# Design review: a nanobody against a polyhydroxyalkanoic acid system protein

The target was a polyhydroxyalkanoic acid system protein from Caulobacteraceae, possibly a single domain of it.

Target sequence: MSKPITITIPHKLGAAEARRRIESGFAQLASQIPGGSADQVQQTWNGDTLTFSAVAMGQTISGTLDVLGDLVKLDIVLPGMLGMIAGKIRDQLQKRGQLLLENK

The site lay mostly on helices and loops, where methionines, leucines and isoleucines sat among glutamines and basic residues. The binder was a 126-residue nanobody.

Starting sequence: EVQLVESGGGVVQPGGSLRLSCAASGFTFDDYFDYWYRQAAGIERELIASISDDGDTQYVDSVKGRFTISRDNSENTMYLQMNSLRAEDTGLYYCARLELDDNTNTPLFLFLKVYWGQGTLVTVSS

Predicted structure:
């Protein structure tokens, strides 16, 4: 039932700045989950690897994000019926990740 | 203002049929996915059927072959046709819409929004 997605986003920020932007993005996500709260978005950093989970529509989305000096790699597992929209989610994450990590 | 409103619930005998409607209004984006959930007394809502933006459908095993989700975009309405109803189908039925925000200037986290209807009661009893 679950569907994995892997996304890589190249950048020229270096790992520290890329990580800072990603951390800011997850803080904003927690405040904006429909029908949710910050405790429905969990994140743990181990070095430059983020492990995360969030609840949407009663289903848990989970994954990891690896921050490197010249790219970010995102692995997400979509559960159940969210798997049917995996292509749309992949496209949105690619677009938004590229915008987040642009050097301007 | 965004709204989902269900209708069509009622009382029916086992083996009977009902058609639920979910009227949508106030939505401005074209990328959305529609769902039916049901909730029996004392149980959390369960997802039973879904329809994608391309019209692809999925069902849980317990309703497969008996229930059909459909959507009429010209009427802004989705439907759940329920045939061969059983007592265990009794519950409060909710429609839900998952909307994708494709605004590329929005940061990573506002591309999915979920909207819920109020529910319509279906009772299957002899």
């Amino acid at each position: 039932m679950s569907k994995p997605i892997t996304i890589t986003i190249p950048h020229k920020l270096g790992a520290a700045e890329a990580r800072r932007r990603i951390e800011s993005g997850f803080a904003q996500l927690a405040s904006q989950i429909p029908g949710g709260s910050a405790d429905q978005v969990q994140q743990t950093w181990n070095g430059d690897t983020l492990t995360f989970s969030a609840v949407a529509m009663g289903q848990t989305i989970s994954g990891t994000l690896d921050v490197l000096g010249d790219l970010v790699k995102l692995d997400i597992v979509l559960p159940g019926m969210l798997g049917m929209i995996a292509g749309k989610i992949r496209d949105q994450l690619q677009k938004r990740g590229q915008l987040l990590l642009e050097n301007k | 203002e965004v709204q989902l409103v269900e209708s069509g619930g009622g009382v029916v005998q086992p083996g009977g049929s009902l058609r639920l409607s979910c009227a949508a209004s106030g939505f401005t984006f074209d990328d959305y996915f529609d769902y039916w959930y049901r909730q029996a007394a004392g149980i959390e809502r369960e997802l039973i059927a879904s329809i994608s933006d391309d019209g692809d459908t999925q069902y849980v095993d317990s309703v497969k072959g008996r229930f059909t989700i459909s959507r009429d975009n010209s009427e802004n309405t989705m439907y759940l046709q329920m045939n061969s109803l059983r007592a265990e189908d009794t519950g409060l039925y909710y429609c839900a819409r998952l909307e994708l925000d494709d605004n590329t200037n929005t940061p990573l986290f506002l591309f999915l929004k979920v909207y819920w209807g109020q529910g319509t009661l279906v009772t299957v009893s002899s």

All structures and binding outcomes described here were computed, not measured. Numbering is sequential along each chain and follows no antibody scheme.

At the start, the binder's CDR1, CDR2 and nearby framework covered target M57, M81, M84 and I85, while binder D31 and D53 formed salt bridges with target K88. CDR3 reached across target Q28, L29 and Q32 and the helix bearing R96. Each variant carried mutations in the binder and was compared with its parent sequence, the best design up to that point.

## CDR3 and the edge of CDR2

For the S50Y/L108E variant, predicted affinity stayed level with the parent sequence. In CDR2, Y50 packed against target M84 and I85, where serine had only grazed M81 and M84. In CDR3, E108 exchanged target L93 for Q28 and a backbone hydrogen bond to R96. Binder Y37 lost its hydrogen bond to target M57, so gains and losses may have cancelled.

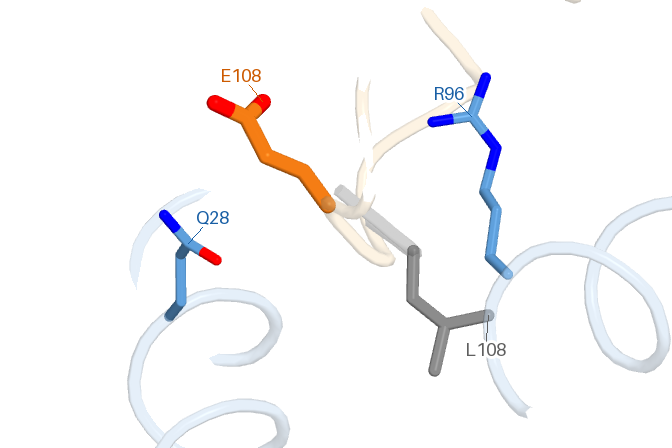
L108E near target Q28 and R96, with the old binder laid onto the new pose, the old side chain gray, the new one orange and target residues blue. In every panel, a dashed line is a polar contact in that particular model; the text goes by what most predictions agree on, which may be fewer bonds.

The T104I/F111W variant was predicted to bind about as well as the parent. Within CDR3, I104 settled against target K95 and L99, while W111 traded target L93 for K88 and hydrogen-bonded to Q92. Binder D101 lost its bond to target R96, perhaps offsetting the added packing.

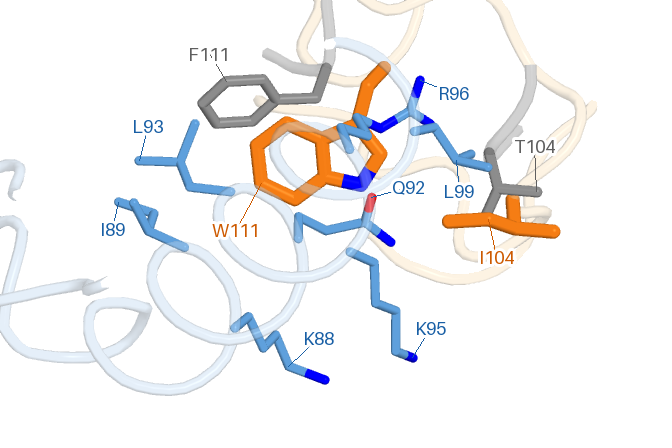
F111W and T104I with target K88, Q92, L93, K95 and L99.

L98V with F109N gave a binder likely on par with the parent. The shorter V98 kept target M57 but lost I85. N109 replaced ring packing on target Q28 and L29 with a hydrogen bond to R96, apparently an even exchange here.

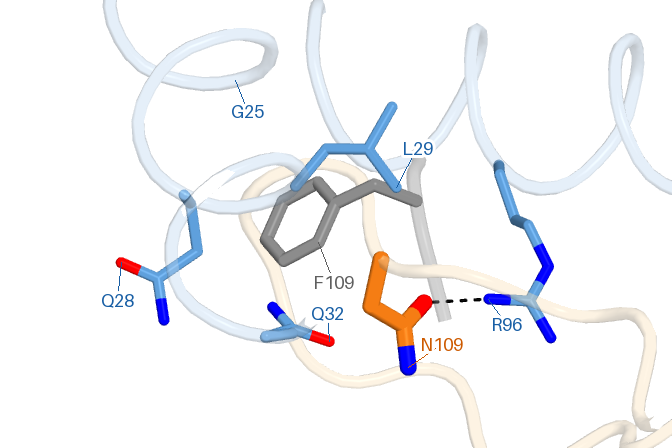
F109N among target Q28, L29, Q32 and R96.

With P107W and L110H, modelled affinity held steady. Proline had scarcely met the target, whereas W107 reached target I22, L65, L74 and L100, among others. H110 added a hydrogen bond to the existing contact with target Q32. The contacts did not explain why so much new packing brought no gain.

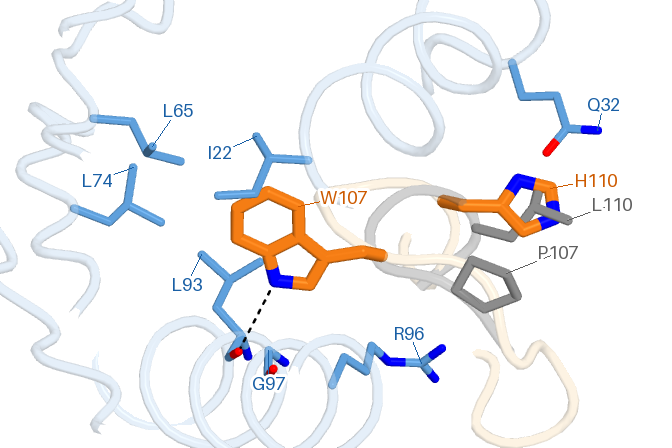
P107W and L110H with target I22, Q32, L65, L74 and R96.

The D101G/F109S variant was predicted to bind worse. In the parent, the D101 backbone had bonded to target R96, and F109 had rested on target Q28 and L29. The variant could not be placed reliably, so a looser loop from glycine and lost packing from serine remained only plausible causes.

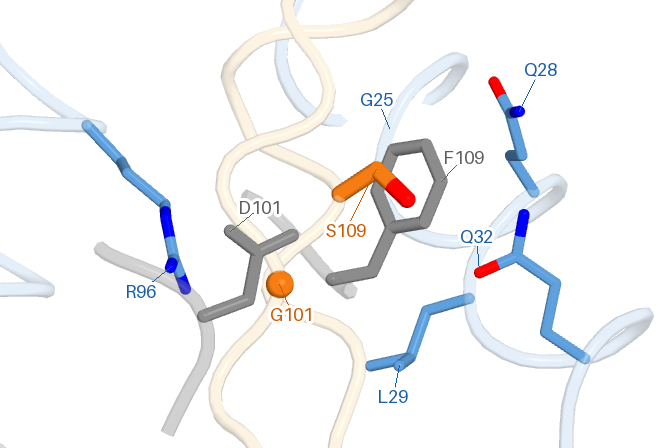
F109S and D101G with target Q28, L29 and R96.

Y59F and L98I likely left binding on par with the parent. Binder position 59, in CDR2, lost its faint contact with target M81. I98 left target M57 and only brushed I85, suggesting that leucine's packing there was dispensable.

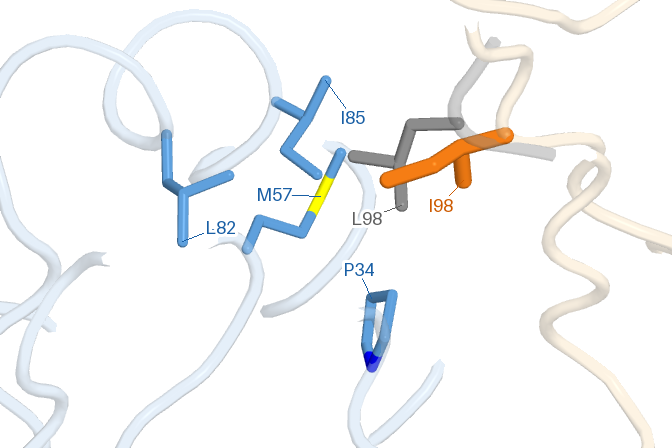
L98I near target P34, M57, L82 and I85.

For D56R/T104V, computed affinity was essentially unchanged. Binder position 56 only skimmed target M84 with either charge, which may explain why the reversal was tolerated. V104 made a firmer contact with target L99 than threonine had, without evident benefit.

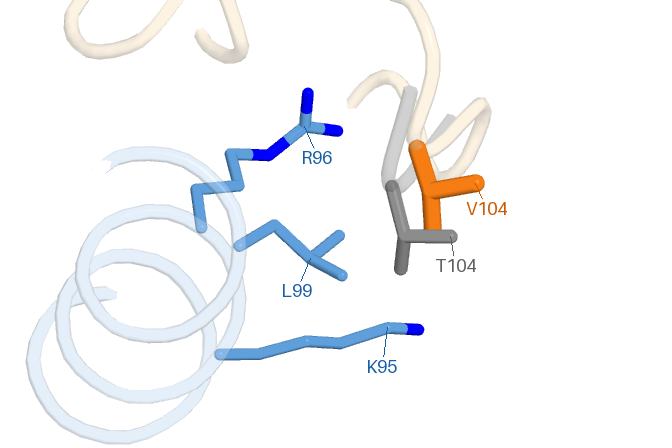
T104V beside target K95, R96 and L99.

The D102E/F109V variant was expected to bind about as well as the parent. E102 stayed at the fringe, near target Q92. V109 gave up target Q28 and L29 but bonded to R96 through its backbone, a contact that needs no aromatic ring.

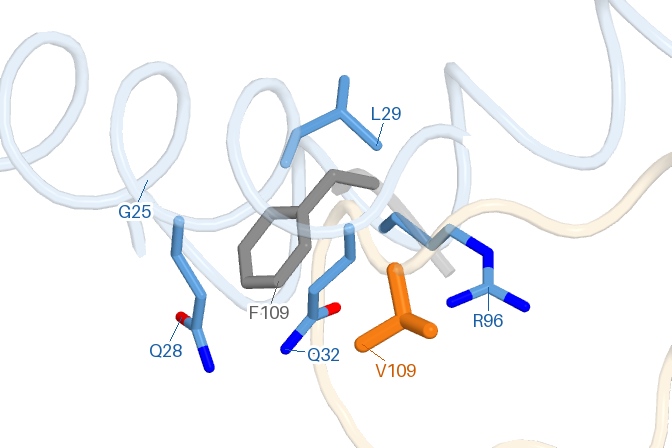
F109V with target G25, Q28, L29 and R96.

Pairing L98V with N103R produced a likely match for the parent. V98 kept only a light touch on target I85, and R103 lost asparagine's backbone bond to target R96 without finding a stable partner. Neither original contact appeared essential, and the starting design remained the parent sequence.

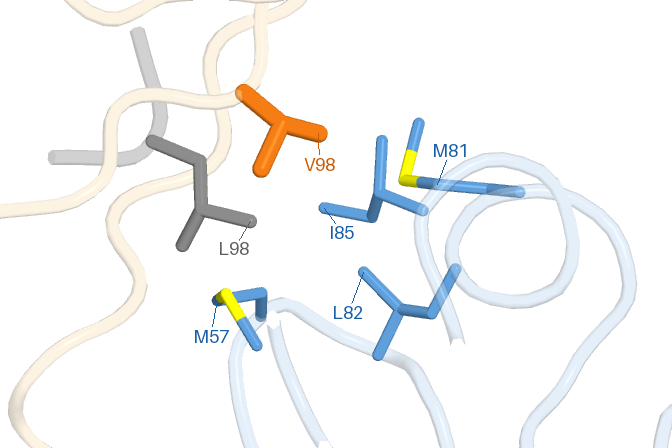
L98V near target M57, M81, L82 and I85.

## The target's methionine patch and Q32 region

For the Q58I/L110S variant, predicted affinity rose, and it became the parent sequence. I58 in CDR2 lay against target M84 as glutamine had, but offered a nonpolar surface that plausibly suited methionine better. S110 kept leucine's contact with target Q32 and added a hydrogen bond. Either mutation could have been responsible.

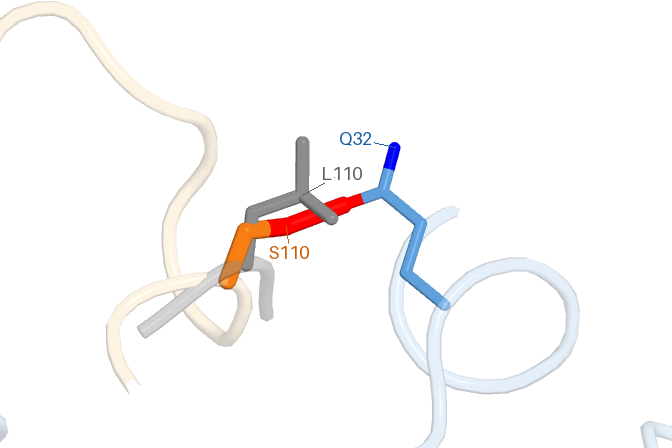
L110S beside target Q32.

The L100A/V114M variant was predicted to bind far worse than this new parent, in which binder L100 lay against target K88 and Q92, and binder V114 against target P34 and M57. No dependable pose emerged. Alanine may have left a gap, or methionine may have crowded a space suited to valine.

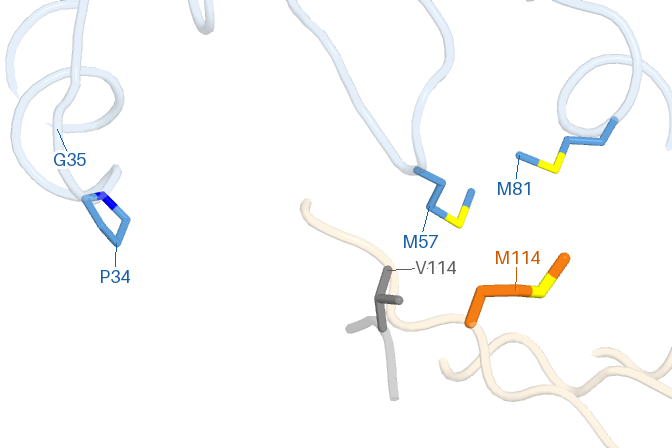
V114M with target P34, G35, M57 and M81.

## CDR3 along the target's R96 helix

D101F with F111I made a likely poorer binder. F101 lost the backbone bond to target R96 and only grazed Q92. Binder F111 had spanned target I89, Q92, L93 and R96, but isoleucine reached Q92 alone. Since tryptophan had been tolerated, this position may favor a large ring, although D101F could also explain the decline.

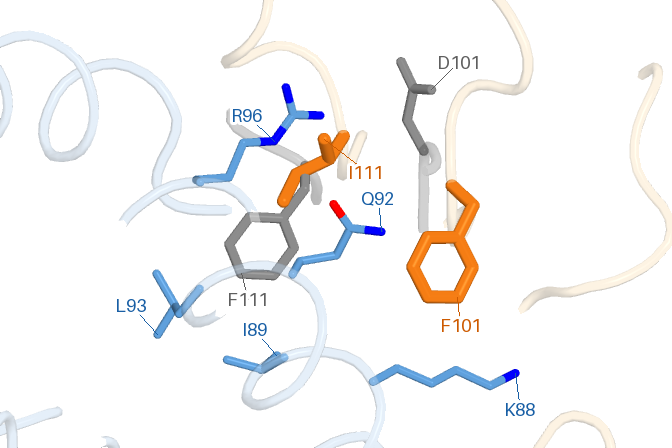
F111I and D101F with target I89, Q92, L93 and R96.

With L108F and F109M, modelled affinity stayed level. In this parent, F109 sat against target F26, L29 and L93, all of which M109 abandoned. Meanwhile, binder position 108 moved from target R96 to G25, L29 and L100, so one phenylalanine may have stood in for the other.

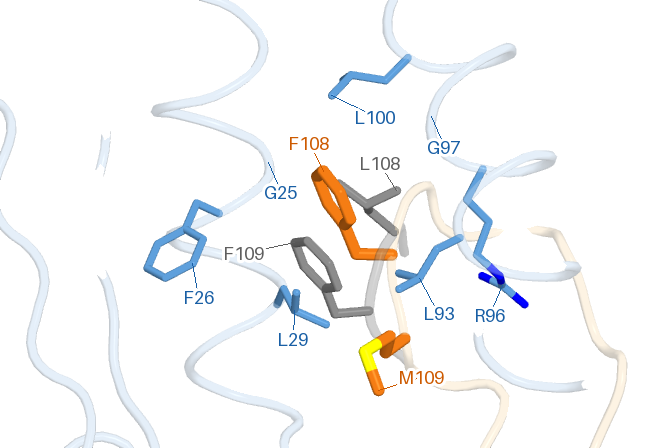
L108F and F109M among target G25, F26, L29, L93 and L100.

The D102T/L108E variant was predicted to bind better, and both mutations were carried forward. T102 rested on target Q92, which aspartate had hardly reached. E108 replaced packing on target R96 with a backbone hydrogen bond, and binder P107 gained target L99 and L100. Glutamate may suit this basic neighborhood, but L108E had brought no gain alongside S50Y, so it could not take the credit alone.

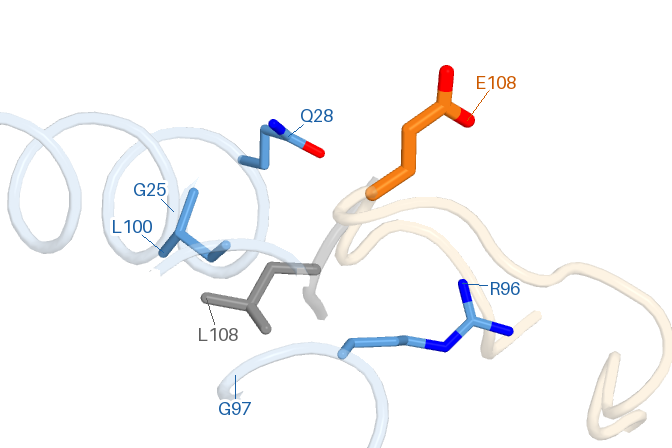
L108E with target G25, Q28, R96 and L100.

T104D and E108V left the binder likely on par with the updated parent. Position 104 of the binder went from a glancing contact with target K95 to a salt bridge with R96. V108 kept the backbone bond to target R96, which evidently did not require glutamate. The negative charge may simply have moved along the loop.

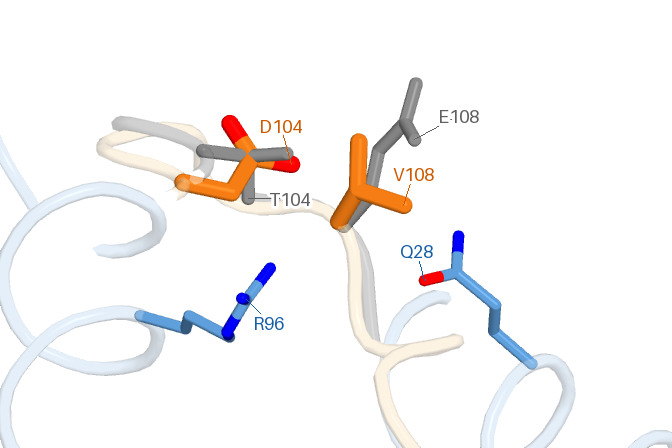
T104D and E108V near target Q28 and R96.

## The target's M84 patch and L29–L93 surface

For the Y35F/S110N variant, predicted affinity rose sharply, making it the parent sequence. In CDR1, tyrosine had contacted target M57, while F35 also reached L82 and M84. Removing the hydroxyl may have let the ring settle into this nonpolar patch. N110, like serine, only skimmed target Q28 and Q32. Elsewhere, binder S50 gained a hydrogen bond to the target M81 backbone, and binder F109 gained target Q28. The direct contacts pointed toward Y35F, but no variant isolated it.

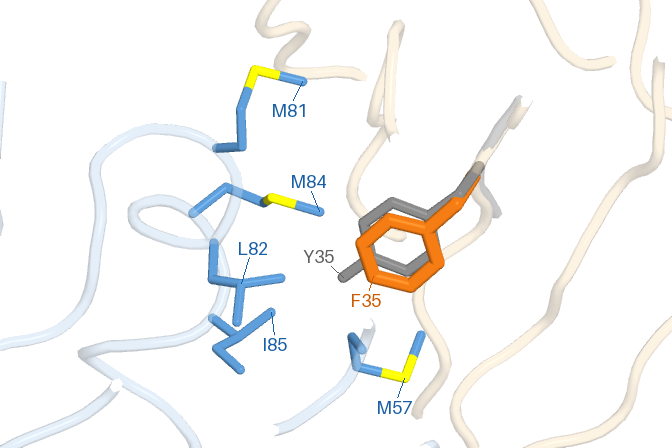
Y35F among target M57, M81, L82, M84 and I85.

The I58H/F109I variant was predicted to bind far worse. The more polar H58 left target M81 and M84 and merely brushed G80. I109 retained target G25, L29 and L93 but lost Q28, R96 and L100. Binder S50 also lost its hydrogen bond, so both hydrophobic regions appeared to suffer at once.

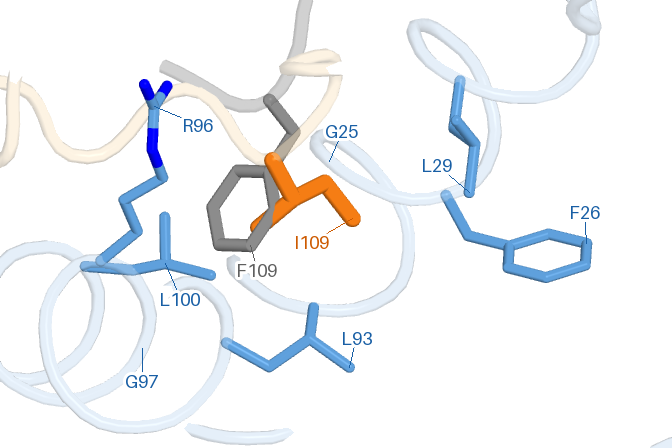
F109I with target G25, L29, L93, R96 and L100.

T106Y with F109N gave a likely weaker binder than the parent. Y106 lost threonine's marginal contacts with target R96 and L99. N109 exchanged the ring's broad packing for a backbone bond to target R96. F109N had been tolerated earlier, which suggested that phenylalanine mattered more once it was seated between the helices, though T106Y may have contributed.

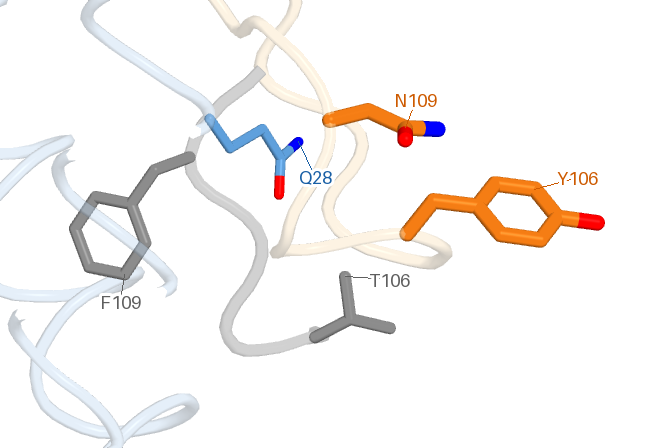
F109N and T106Y with target Q28, the old binder laid onto the new pose.

## The whole interface

The best design was the Y35F/S110N variant, which differed from the start by Y35F, Q58I, D102T, L108E and L110N. It was predicted to bind far better than the starting design, and its interface was modelled with confidence.

Final sequence: EVQLVESGGGVVQPGGSLRLSCAASGFTFDDYFDFWYRQAAGIERELIASISDDGDTIYVDSVKGRFTISRDNSENTMYLQMNSLRAEDTGLYYCARLELDTNTNTPEFNFLKVYWGQGTLVTVSS

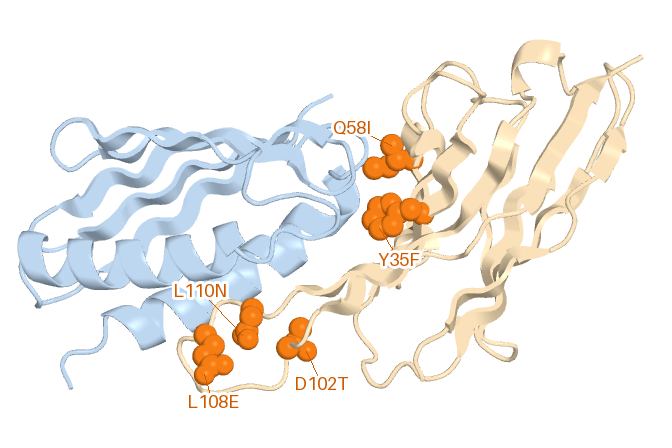
The final complex, with the target pale blue, the binder pale orange and side chains that differ from the start as orange spheres.

The predictions favored nonpolar cover for two regions of the target. Around target M57, M81, L82 and M84, that meant aromatic rings at binder F33, F35 and Y37, with an aliphatic residue at 58. Between target L29 and L93, it meant phenylalanine at binder 109, with a large ring at 111 along the adjoining helix. Polar contacts framed these regions: acidic binder D31 and D53 paired with target K88, the backbone at binder 101 and 108 bonded to target R96, and binder T102 lay against target Q92. Binder positions 31, 33, 37 and 53 were never varied, so their roles rested on modelled contacts alone.

The predictions also favored keeping binder L100 and V114, and using a small polar residue at 110. They argued against histidine at binder 58, glycine or phenylalanine at 101, and removal of a well-seated ring at 109 or 111, although each of these lessons came from paired mutations. Binder positions 56, 59, 98 and 104 tolerated the substitutions tried, and extra bulk at 50, 104 or 107 added contacts without improving predicted affinity.